Changing a nanobody against a purine NTP pyrophosphatase

Our target was the non-canonical purine NTP pyrophosphatase of a Caldilineaceae bacterium: MSLILATSSAHKAEEIAHVLERPLTRHALDLPEVQAIDVQQVIEAKVKAAYATVQQPVLVEDTGLLIHSWQGLPGALIRWFLETVGNDGICTMLAQFADRSATAITCIGYFDGTHYQTFLGETTGQIAAQPRGTSGFGWDPIFVPDGYHKTFAELKETEIVAVSMRRKATLALKQFLDMQEELRHTL

The starting nanobody, numbered sequentially rather than by an antibody scheme, was: QVQLQESGGGLVQPGGSLRLSCAASGSIINIYAMGWYRQAPGKQREQVATIFKGGSTEYADSVKGRFTISRDNAKNTVYLQMNSLKPEDTAVYYCNAERGSLVSLSEQSWGQGTQVTVSS

Predicted starting complex, target first:
Amino acid sequence: MSLILATSSAHKAEEIAHVLERPLTRHALDLPEVQAIDVQQVIEAKVKAAYATVQQPVLVEDTGLLIHSWQGLPGALIRWFLETVGNDGICTMLAQFADRSATAITCIGYFDGTHYQTFLGETTGQIAAQPRGTSGFGWDPIFVPDGYHKTFAELKETEIVAVSMRRKATLALKQFLDMQEELRHTL
Amino acid sequence: QVQLQESGGGLVQPGGSLRLSCAASGSIINIYAMGWYRQAPGKQREQVATIFKGGSTEYADSVKGRFTISRDNAKNTVYLQMNSLKPEDTAVYYCNAERGSLVSLSEQSWGQGTQVTVSS
């Protein structure tokens, strides 16, 4: 089975292919992006648009940050928050809430023209009082995963493996694909 | 926020060679990967070659064995050595850089493109 991953990100493709232990074909598609809090809603629209272009089984991926006191905002809208108020703004606005808990979520969507399936990876944690860490890309400087006292921007690469939402989502996808292959080869 | 300056394109005969260069400047911290894409008229942009921060490389099947990507970290520059060029390699070649984290977000930056024409 030849799997297409619709992304311009070489990083996402490398990580997903490595965890799957399967080759992927990466397509950098210019797809319209649905704006929603719910990452699964974004993924459904994205994978169907990708399929319409490639006409083959296709994967898409998206990531969100759910702040529980904000009823899941920003969710998949996180880039808008980063581009407007930034990490400092998120931390400041959340200071008015006692509960700083959050969930980092990645969703991988699969569509083959008939069947739509999603695979979720979640890491629970807290939003830091202030951004920390020198590798401050995205919201990494503000998310502290459960079990650690460091933000994503402070963790070593070996520690990231244990908390990666993309790795968790990809392992669920791998289990699905392995099971499909086993059924095709059963007597 | 990453600026990419390409050079080295041109006209070359079939079987010839060219070397493309792409220098990165600006916000270059957290560059995860750099590489080359190409686009021929009427076709979608396609990946050609990528070099990752750790030094591993990735090539499109159509260029394996003919093209080599390399990097000079001191200059923040990647090179594409293109050998045994064919008319099918004719395209605008775009440099690409990906900034991002290991877990959350990534950002793509693109150069202006350089024309490579393989014609007798």
């Amino acid at each position: 089975m030849s799997l297409i991953l619709a992304t311009s990100s070489a990083h996402k493709a490398e990580e997903i292919a490595h965890v799957l232990e399967r080759p992927l074909t990466r397509h950098a598609l210019d797809l319209p992006e649905v704006q929603a809090i719910d990452v699964q809603q974004v993924i459904e629209a994205k994978v169907k648009a990708a399929y319409a272009t490639v006409q083959q089984p296709v994967l898409v991926e998206d990531t969100g940050l759910l702040i529980h006191s904000w009823q899941g905002l920003p969710g998949a809208l996180i880039r808008w928050f980063l581009e407007t108020v930034g990490n400092d703004g998120i931390c400041t606005m959340l200071a008015q809430f006692a509960d700083r808990s959050a969930t980092a979520i990645t969703c991988i969507g699969y569509f083959d023209g008939t069947h739509y399936q999603t695979f979720l990876g979640e890491t629970t944690g807290q939003i830091a009082a202030q951004p920390r860490g020198t590798s401050g890309f995205g919201w990494d400087p503000i998310f502290v995963p459960d079990g650690y006292h460091k933000t994503f921007a402070e963790l070593k690469e070996t520690e990231i493996v244990a908390v990666s939402m993309r790795r968790k989502a990809t392992l669920a996808l791998k289990q699905f694909l392995d099971m499909q292959e086993e059924l095709r080869h059963t007597l | 926020q990453v600026q990419l300056q390409e050079s080295g394109g041109g006209l070359v005969q079939p079987g010839g060679s060219l070397r493309l260069s792409c220098a990165a400047s600006g916000s270059i911290i957290n560059i995860y990967a750099m590489g080359w894409y190409r686009q021929a008229p009427g076709k979608q942009r396609e990946q050609v070659a990528t070099i990752f921060k750790g030094g591993s490389t990735e090539y499109a099947d159509s260029v394996k064995g003919r093209f080599t990507i390399s990097r000079d970290n001191a200059k923040n520059t990647v090179y594409l050595q293109m050998n045994s060029l064919k008319p099918e390699d004719t395209a605008v070649y775009y440099c690409n850089a990906e900034r991002g984290s290991l877990v959350s977000l990534s950002e793509q930056s693109w150069g202006q493109g350089t024309q490579v024409t393989v014609s007798s």

All structures and shifts in binding described here were computed predictions, not measurements.

The first mutant had glutamate in place of Leu105 and glutamine in place of Glu107, both in the binder's CDR3 loop. It was predicted to bind about as well as the starting design, which remained our template. Both positions stayed against the target's Phe137, and Glu105 added a salt bridge to the target's Arg79, with no net benefit for the pair.

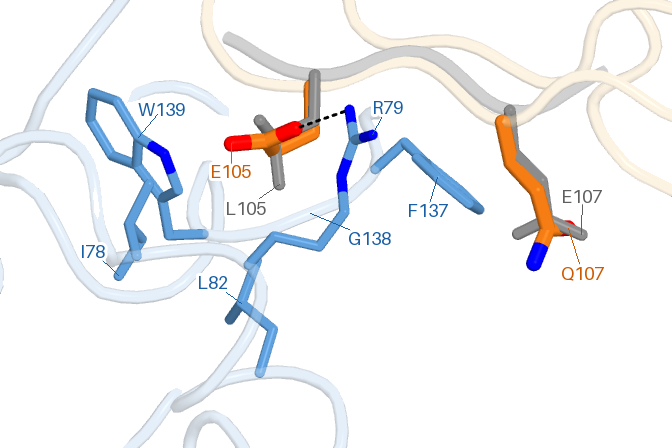
Glutamate in place of Leu105 and glutamine in place of Glu107 near target Arg79 and Phe137, with old side chains gray, new ones orange and target residues blue. The close-ups each come from a single predicted structure, whose polar contacts are dashed; the text counts only contacts that most of the models share.

Next came phenylalanine in place of Tyr32, glutamine in place of Phe52 and isoleucine in place of Glu98, one change in each CDR. Per the model, these probably impaired recognition severely, and no reliable complex emerged. In the template, Glu98 had hydrogen-bonded to the target's Ser9 and the backbone of its Ala10 and His11. Isoleucine's side chain cannot make such bonds, though the other changes may have shared the blame.

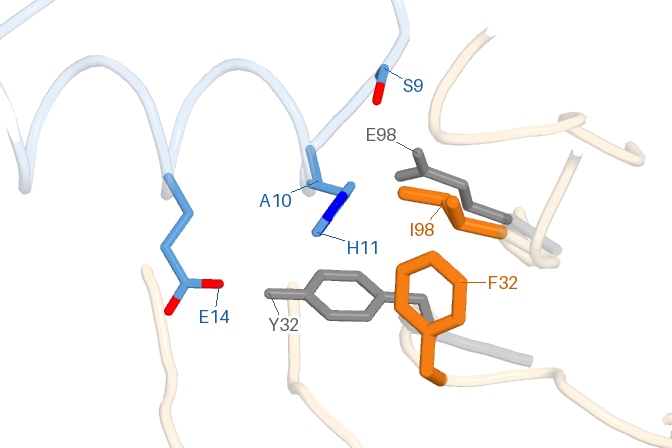
Isoleucine in place of Glu98 and phenylalanine in place of Tyr32, laid onto the template's pose near target Ser9, Ala10 and His11.

Aspartate in place of Tyr32, valine in place of Ala33 and aspartate in place of Gly100 were expected to leave the binder holding less tightly. In CDR1, Asp32 nearly lost touch with the target's His11, while Val33 came against it. In CDR3, Asp100 bonded to the target's His11 and Arg166 but sat near its negative Glu15, and the binder's Leu102 lost a backbone hydrogen bond to that arginine. These costs may have outweighed the new bonds.

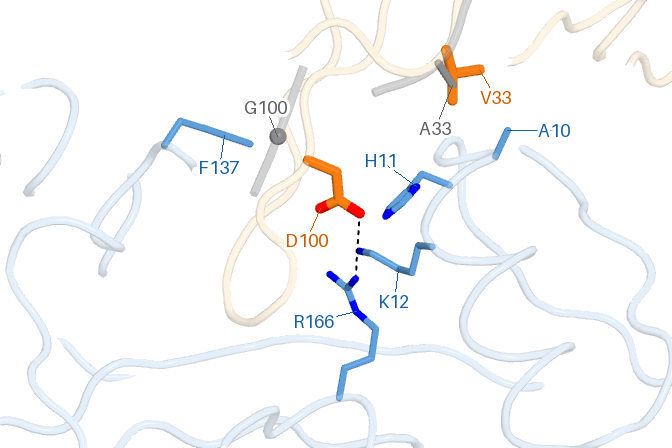
Aspartate in place of Gly100 and valine in place of Ala33, near target His11 and Arg166.

The mutant with only glutamine in place of Tyr32 was predicted to bind more avidly, and it became the template. Glutamine rested against the target's His11 as tyrosine had. The gains appeared in the binder's Phe52, Ser56 and Val103, which reached the target's His11, Glu14 and Met165 respectively. Perhaps the slimmer side chain let the loops settle closer.

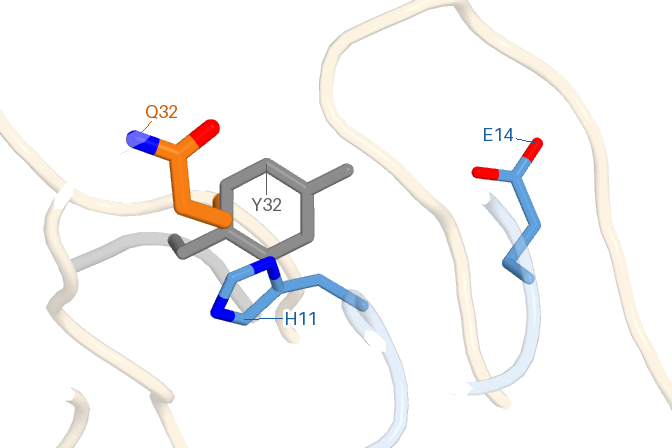
Glutamine in place of Tyr32, beside target His11 and Glu14.

Valine in place of Ser101 and asparagine in place of Gln108, both in CDR3, greatly impaired predicted recognition. Ser101 had hydrogen-bonded to the target's Asp140, whereas valine, having no hydroxyl, lay against the target's Gly136 and Phe137. Asn108 still bonded to the target's Ser8, though no longer to its backbone. The lost serine bond was a plausible cause, but neither change was tested alone.

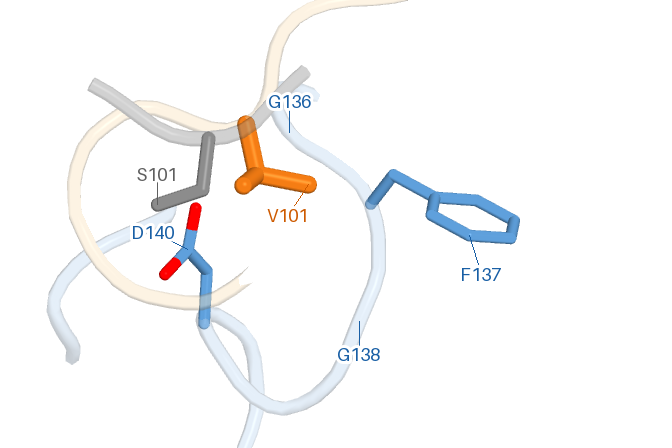
Valine in place of Ser101, near target Gly136, Phe137 and Asp140.

Glutamate in place of Leu102 and phenylalanine in place of Val103 left the modelled binder holding more tightly, and both CDR3 changes were kept. Valine had touched the target's Phe152, Ile160, Ser164 and Met165; the ring also reached its Val163 and Asp140. Glu102 preserved the backbone bond to the target's Arg166 but brought like charge near its Glu15. Fuller coverage of a largely hydrophobic patch therefore seemed the likelier explanation.

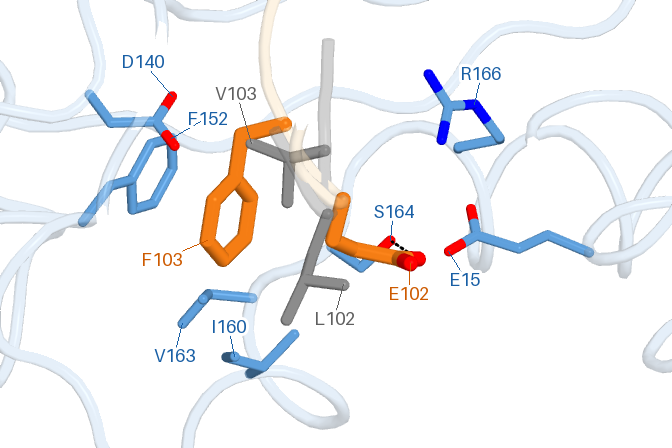
Phenylalanine in place of Val103 and glutamate in place of Leu102, with target Glu15, Phe152, Ile160 and Val163.

A mutant with leucine in place of Gln32, serine in place of Gly54 and aspartate in place of Gln108 was expected to bind more avidly, and it took over as template. Leu32 stayed against the target's His11, Ser54 in CDR2 only grazed the target's Glu14, and Asp108 gave up the bond to the target's Ser8. Elsewhere, the binder's Glu102 gained a hydrogen bond to that histidine while other contacts came and went. No single contact clearly explained the gain.

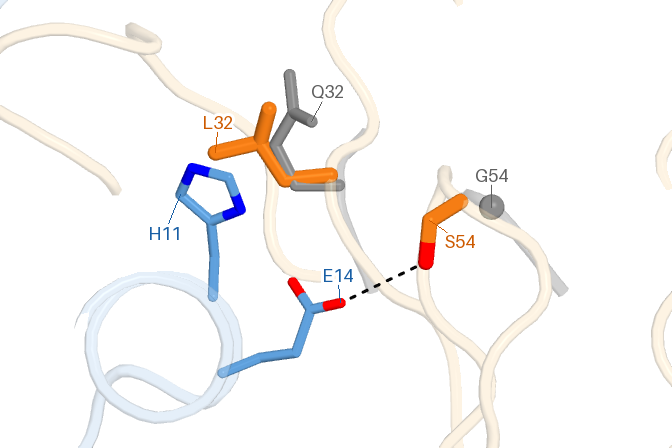
Leucine in place of Gln32 and serine in place of Gly54, near target His11 and Glu14.

Then CDR3 received arginine in place of Glu98, tyrosine in place of Phe103 and asparagine in place of Asp108. Per the model, recognition probably suffered badly, and the binder could not be placed with confidence. Arginine reversed the charge that had faced the backbone of the target's Ala10 and His11, while tyrosine added a hydroxyl to a ring with mostly nonpolar neighbours. Either could have been costly.

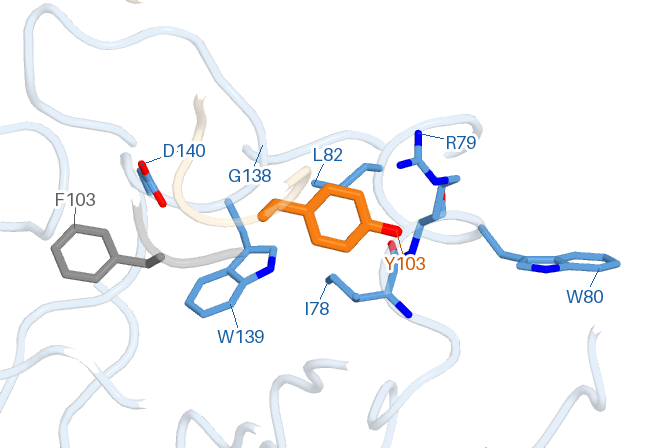
Tyrosine in place of Phe103, laid onto the template's pose, with target Arg79, Trp139 and Asp140.

Histidine in place of Asn30 and leucine in place of Glu98 were predicted to leave binding far weaker, again without a trustworthy structure. Asn30, in CDR1, had touched the target's Phe137. Leucine offered roughly glutamate's bulk without its hydrogen-bond acceptors, which suggested that filling the space beside the target's Ser9 was not enough.

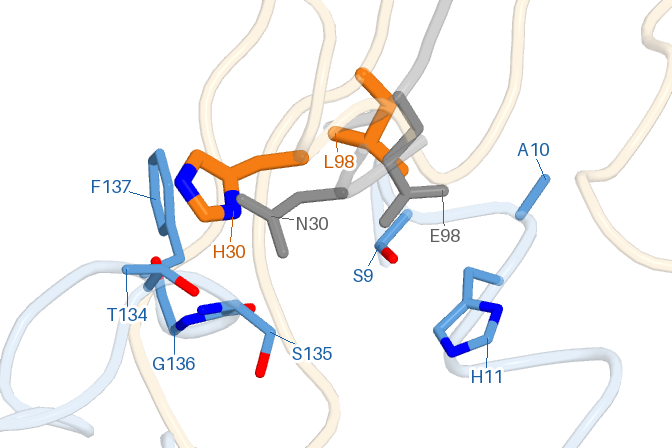
Histidine in place of Asn30 and leucine in place of Glu98, with target Ser9, His11 and Phe137.

The mutant with tyrosine in place of Phe52, alanine in place of Phe103 and histidine in place of Leu105 was expected to bind far less avidly. Its placement was uncertain, so only the old contacts offered clues. Phe52 had covered the target's Ala10, His11 and Glu14, and Leu105 had met the target's Phe137. Both became more polar, while alanine removed the ring from the hydrophobic patch, perhaps the heaviest loss.

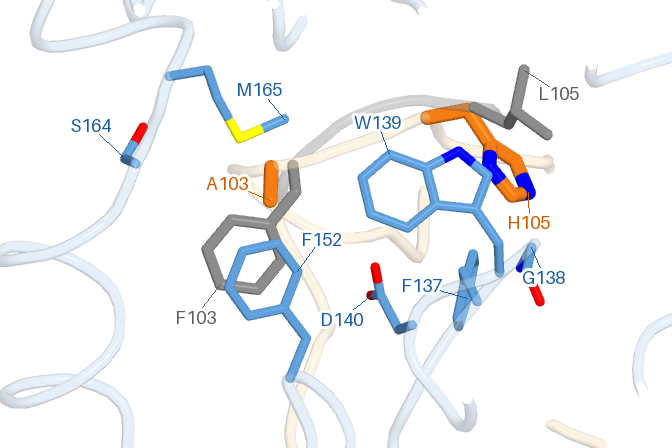
Alanine in place of Phe103 and histidine in place of Leu105, with target Phe137, Phe152 and Met165.

In CDR2, isoleucine in place of Thr50 and aspartate in place of Ser56 left predicted recognition about the same, and the template stood. Position 50 remained at the fringe of the target's Ala10 and Arg26. Asp56 exchanged a hydrogen bond to the target's Glu14 for an encounter between like charges, so that bond appeared dispensable.

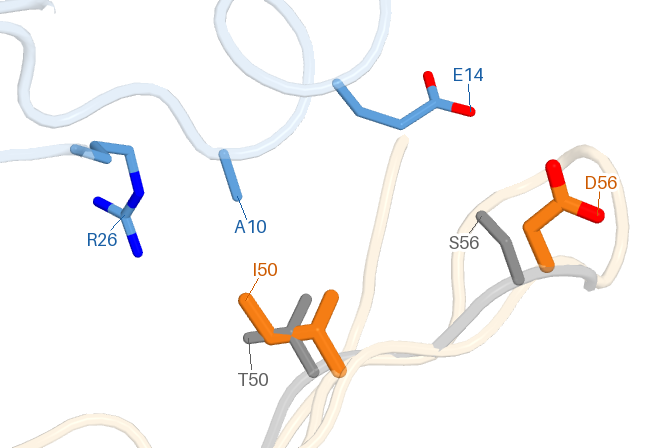
Isoleucine in place of Thr50 and aspartate in place of Ser56, near target Ala10, Glu14 and Arg26.

Tyrosine in place of Glu107, alone, left the modelled binder holding less tightly. The ring kept this CDR3 position against the target's Phe137 and also reached its Arg79, but the binder's Leu105 lost Phe137 and its Ser104 lost the target's Thr63. The added bulk may have shifted the loop, so that more contact at one position did not mean a better fit.

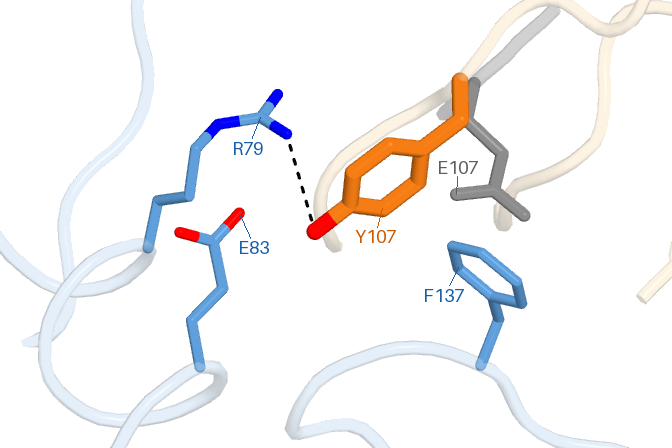
Tyrosine in place of Glu107, near target Arg79, Glu83 and Phe137.

With aspartate in place of both Glu102 and Leu105, the binder was predicted to bind more avidly, and this became the template. The shorter Asp102 lost the bond to the target's His11 but no longer crowded its Glu15, while still contacting its Ile160 and Arg166. Asp105 traded the target's Phe137 for a salt bridge with its Arg79. Since Glu105 had made that bridge in the first mutant without net gain, relief of repulsion may have been an important part of the improvement.

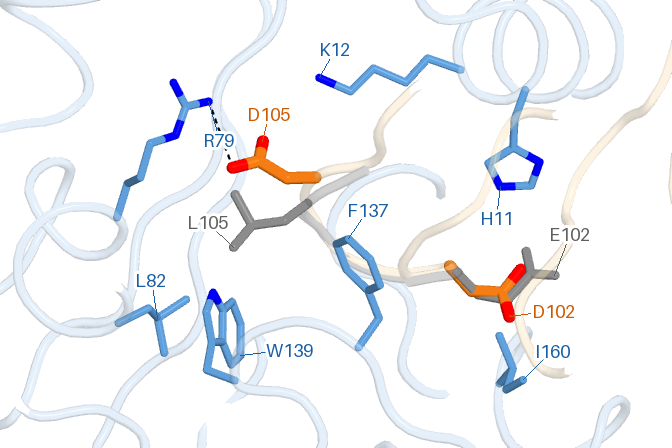
Aspartate in place of both Glu102 and Leu105, with target His11, Arg79, Phe137 and Ile160.

Per the model, threonine in place of Glu98 and valine in place of Gly100 probably impaired recognition severely, leaving no dependable picture of the complex. Threonine can hydrogen-bond, but it may have been too short to reach the target's Ser9, Ala10 and His11, and it carried no charge. Gly100 had only brushed the target's Phe137, yet a branched side chain there could have strained CDR3.

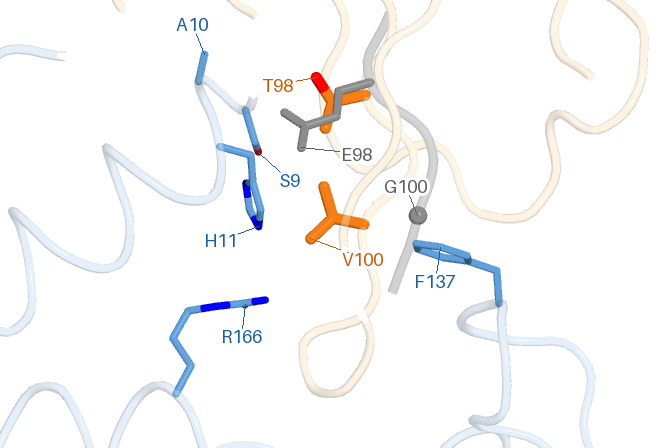
Threonine in place of Glu98 and valine in place of Gly100, with target Ser9, His11 and Phe137.

Arginine in place of Phe52, alone, was expected to leave the binder holding less tightly. This CDR2 arginine hydrogen-bonded to the backbone of the target's Ala10, but lost the ring's contact with the target's His11 and put positive charge near its Arg26. The binder's framework Tyr37 also lost its bond to Arg26. Despite new polar contacts nearby, a neutral ring apparently suited this spot better.

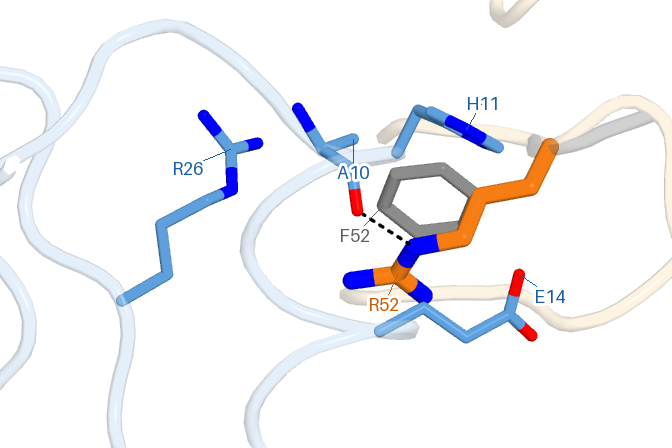
Arginine in place of Phe52, with the template laid onto the new pose, near target Ala10, His11, Glu14 and Arg26.

The mutant with arginine in place of Lys53 and valine in place of Asp102 was predicted to bind about as well as the template, which stayed unchanged. In CDR2, Arg53 kept the lysine's salt bridge with the target's Glu157. Val102 lay against the target's Ile160 and bonded to its Arg166 just as aspartate had. That bond came from the binder's backbone, which may explain why the side chain needed no charge.

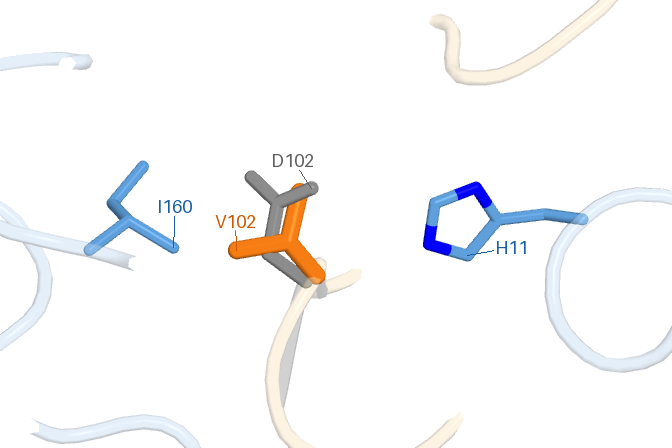
Valine in place of Asp102, near target His11 and Ile160.

Phenylalanine in place of Glu98 and proline in place of Ser106 greatly impaired predicted recognition, and the binder's position became uncertain. The ring could not supply glutamate's hydrogen bonds to the target's Ser9, Ala10 and His11. Ser106 had made only glancing contact with the target's Ser9 and Phe137, but proline restricts the backbone and may have reshaped CDR3 as well.

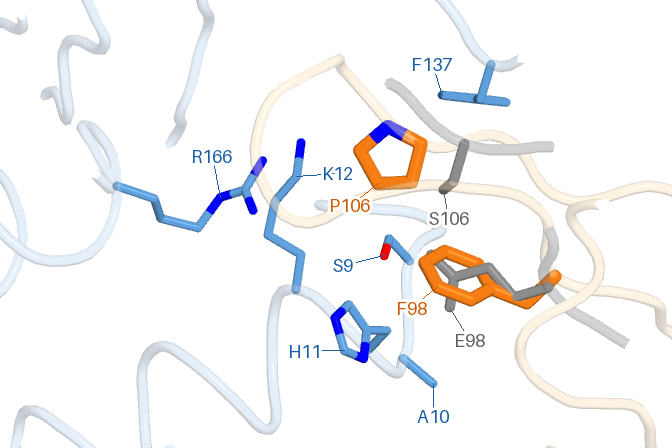
Phenylalanine in place of Glu98 and proline in place of Ser106, with target Ser9, Ala10, His11 and Phe137.

The best design overall was the template that had gained the two aspartates in CDR3. It differed from the start by Leu32, Ser54, Asp102, Phe103, Asp105 and Asp108, and it was predicted to bind far better, with a confidently modelled interface. Its sequence was: QVQLQESGGGLVQPGGSLRLSCAASGSIINILAMGWYRQAPGKQREQVATIFKSGSTEYADSVKGRFTISRDNAKNTVYLQMNSLKPEDTAVYYCNAERGSDFSDSEDSWGQGTQVTVSS

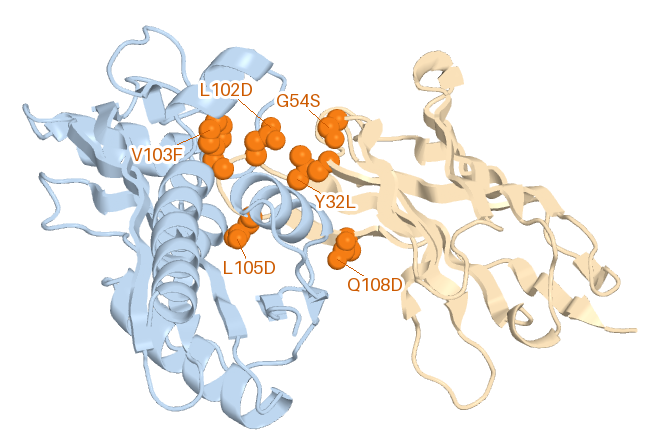
The whole final complex, with the target pale blue, the binder pale orange and the side chains that differ from the start as orange spheres.

So what did this target want from a binder? The predictions favored an interface carried mainly by CDR3. At binder position 98 they favored glutamate, bonding to the target's Ser9 and to the backbone of its Ala10 and His11 at the start of a helix, a natural place for a negative charge. Every mutant that replaced it fared far worse, although each carried other changes too. They also favored serine at 101 facing the target's Asp140, phenylalanine at 103 on the hydrophobic patch around the target's Phe152, Ile160, Val163 and Met165, and aspartate at 105 beside the target's Arg79, though none of these was tested alone. Position 102 accepted a short side chain, acidic or nonpolar, with its backbone bonded to the target's Arg166.

Outside CDR3, the predictions favored an uncharged side chain slimmer than tyrosine at 32 and phenylalanine at 52, both against the target's His11, and they accepted either lysine or arginine at 53 opposite the target's Glu157. They weighed against arginine at 52 and tyrosine at 107, each tested alone. Less certainly, they weighed against negative charge reaching toward the target's Glu15, against shrinking the ring at 103 or adding a hydroxyl to it, and against giving up the hydrogen bonds at 98 and 101.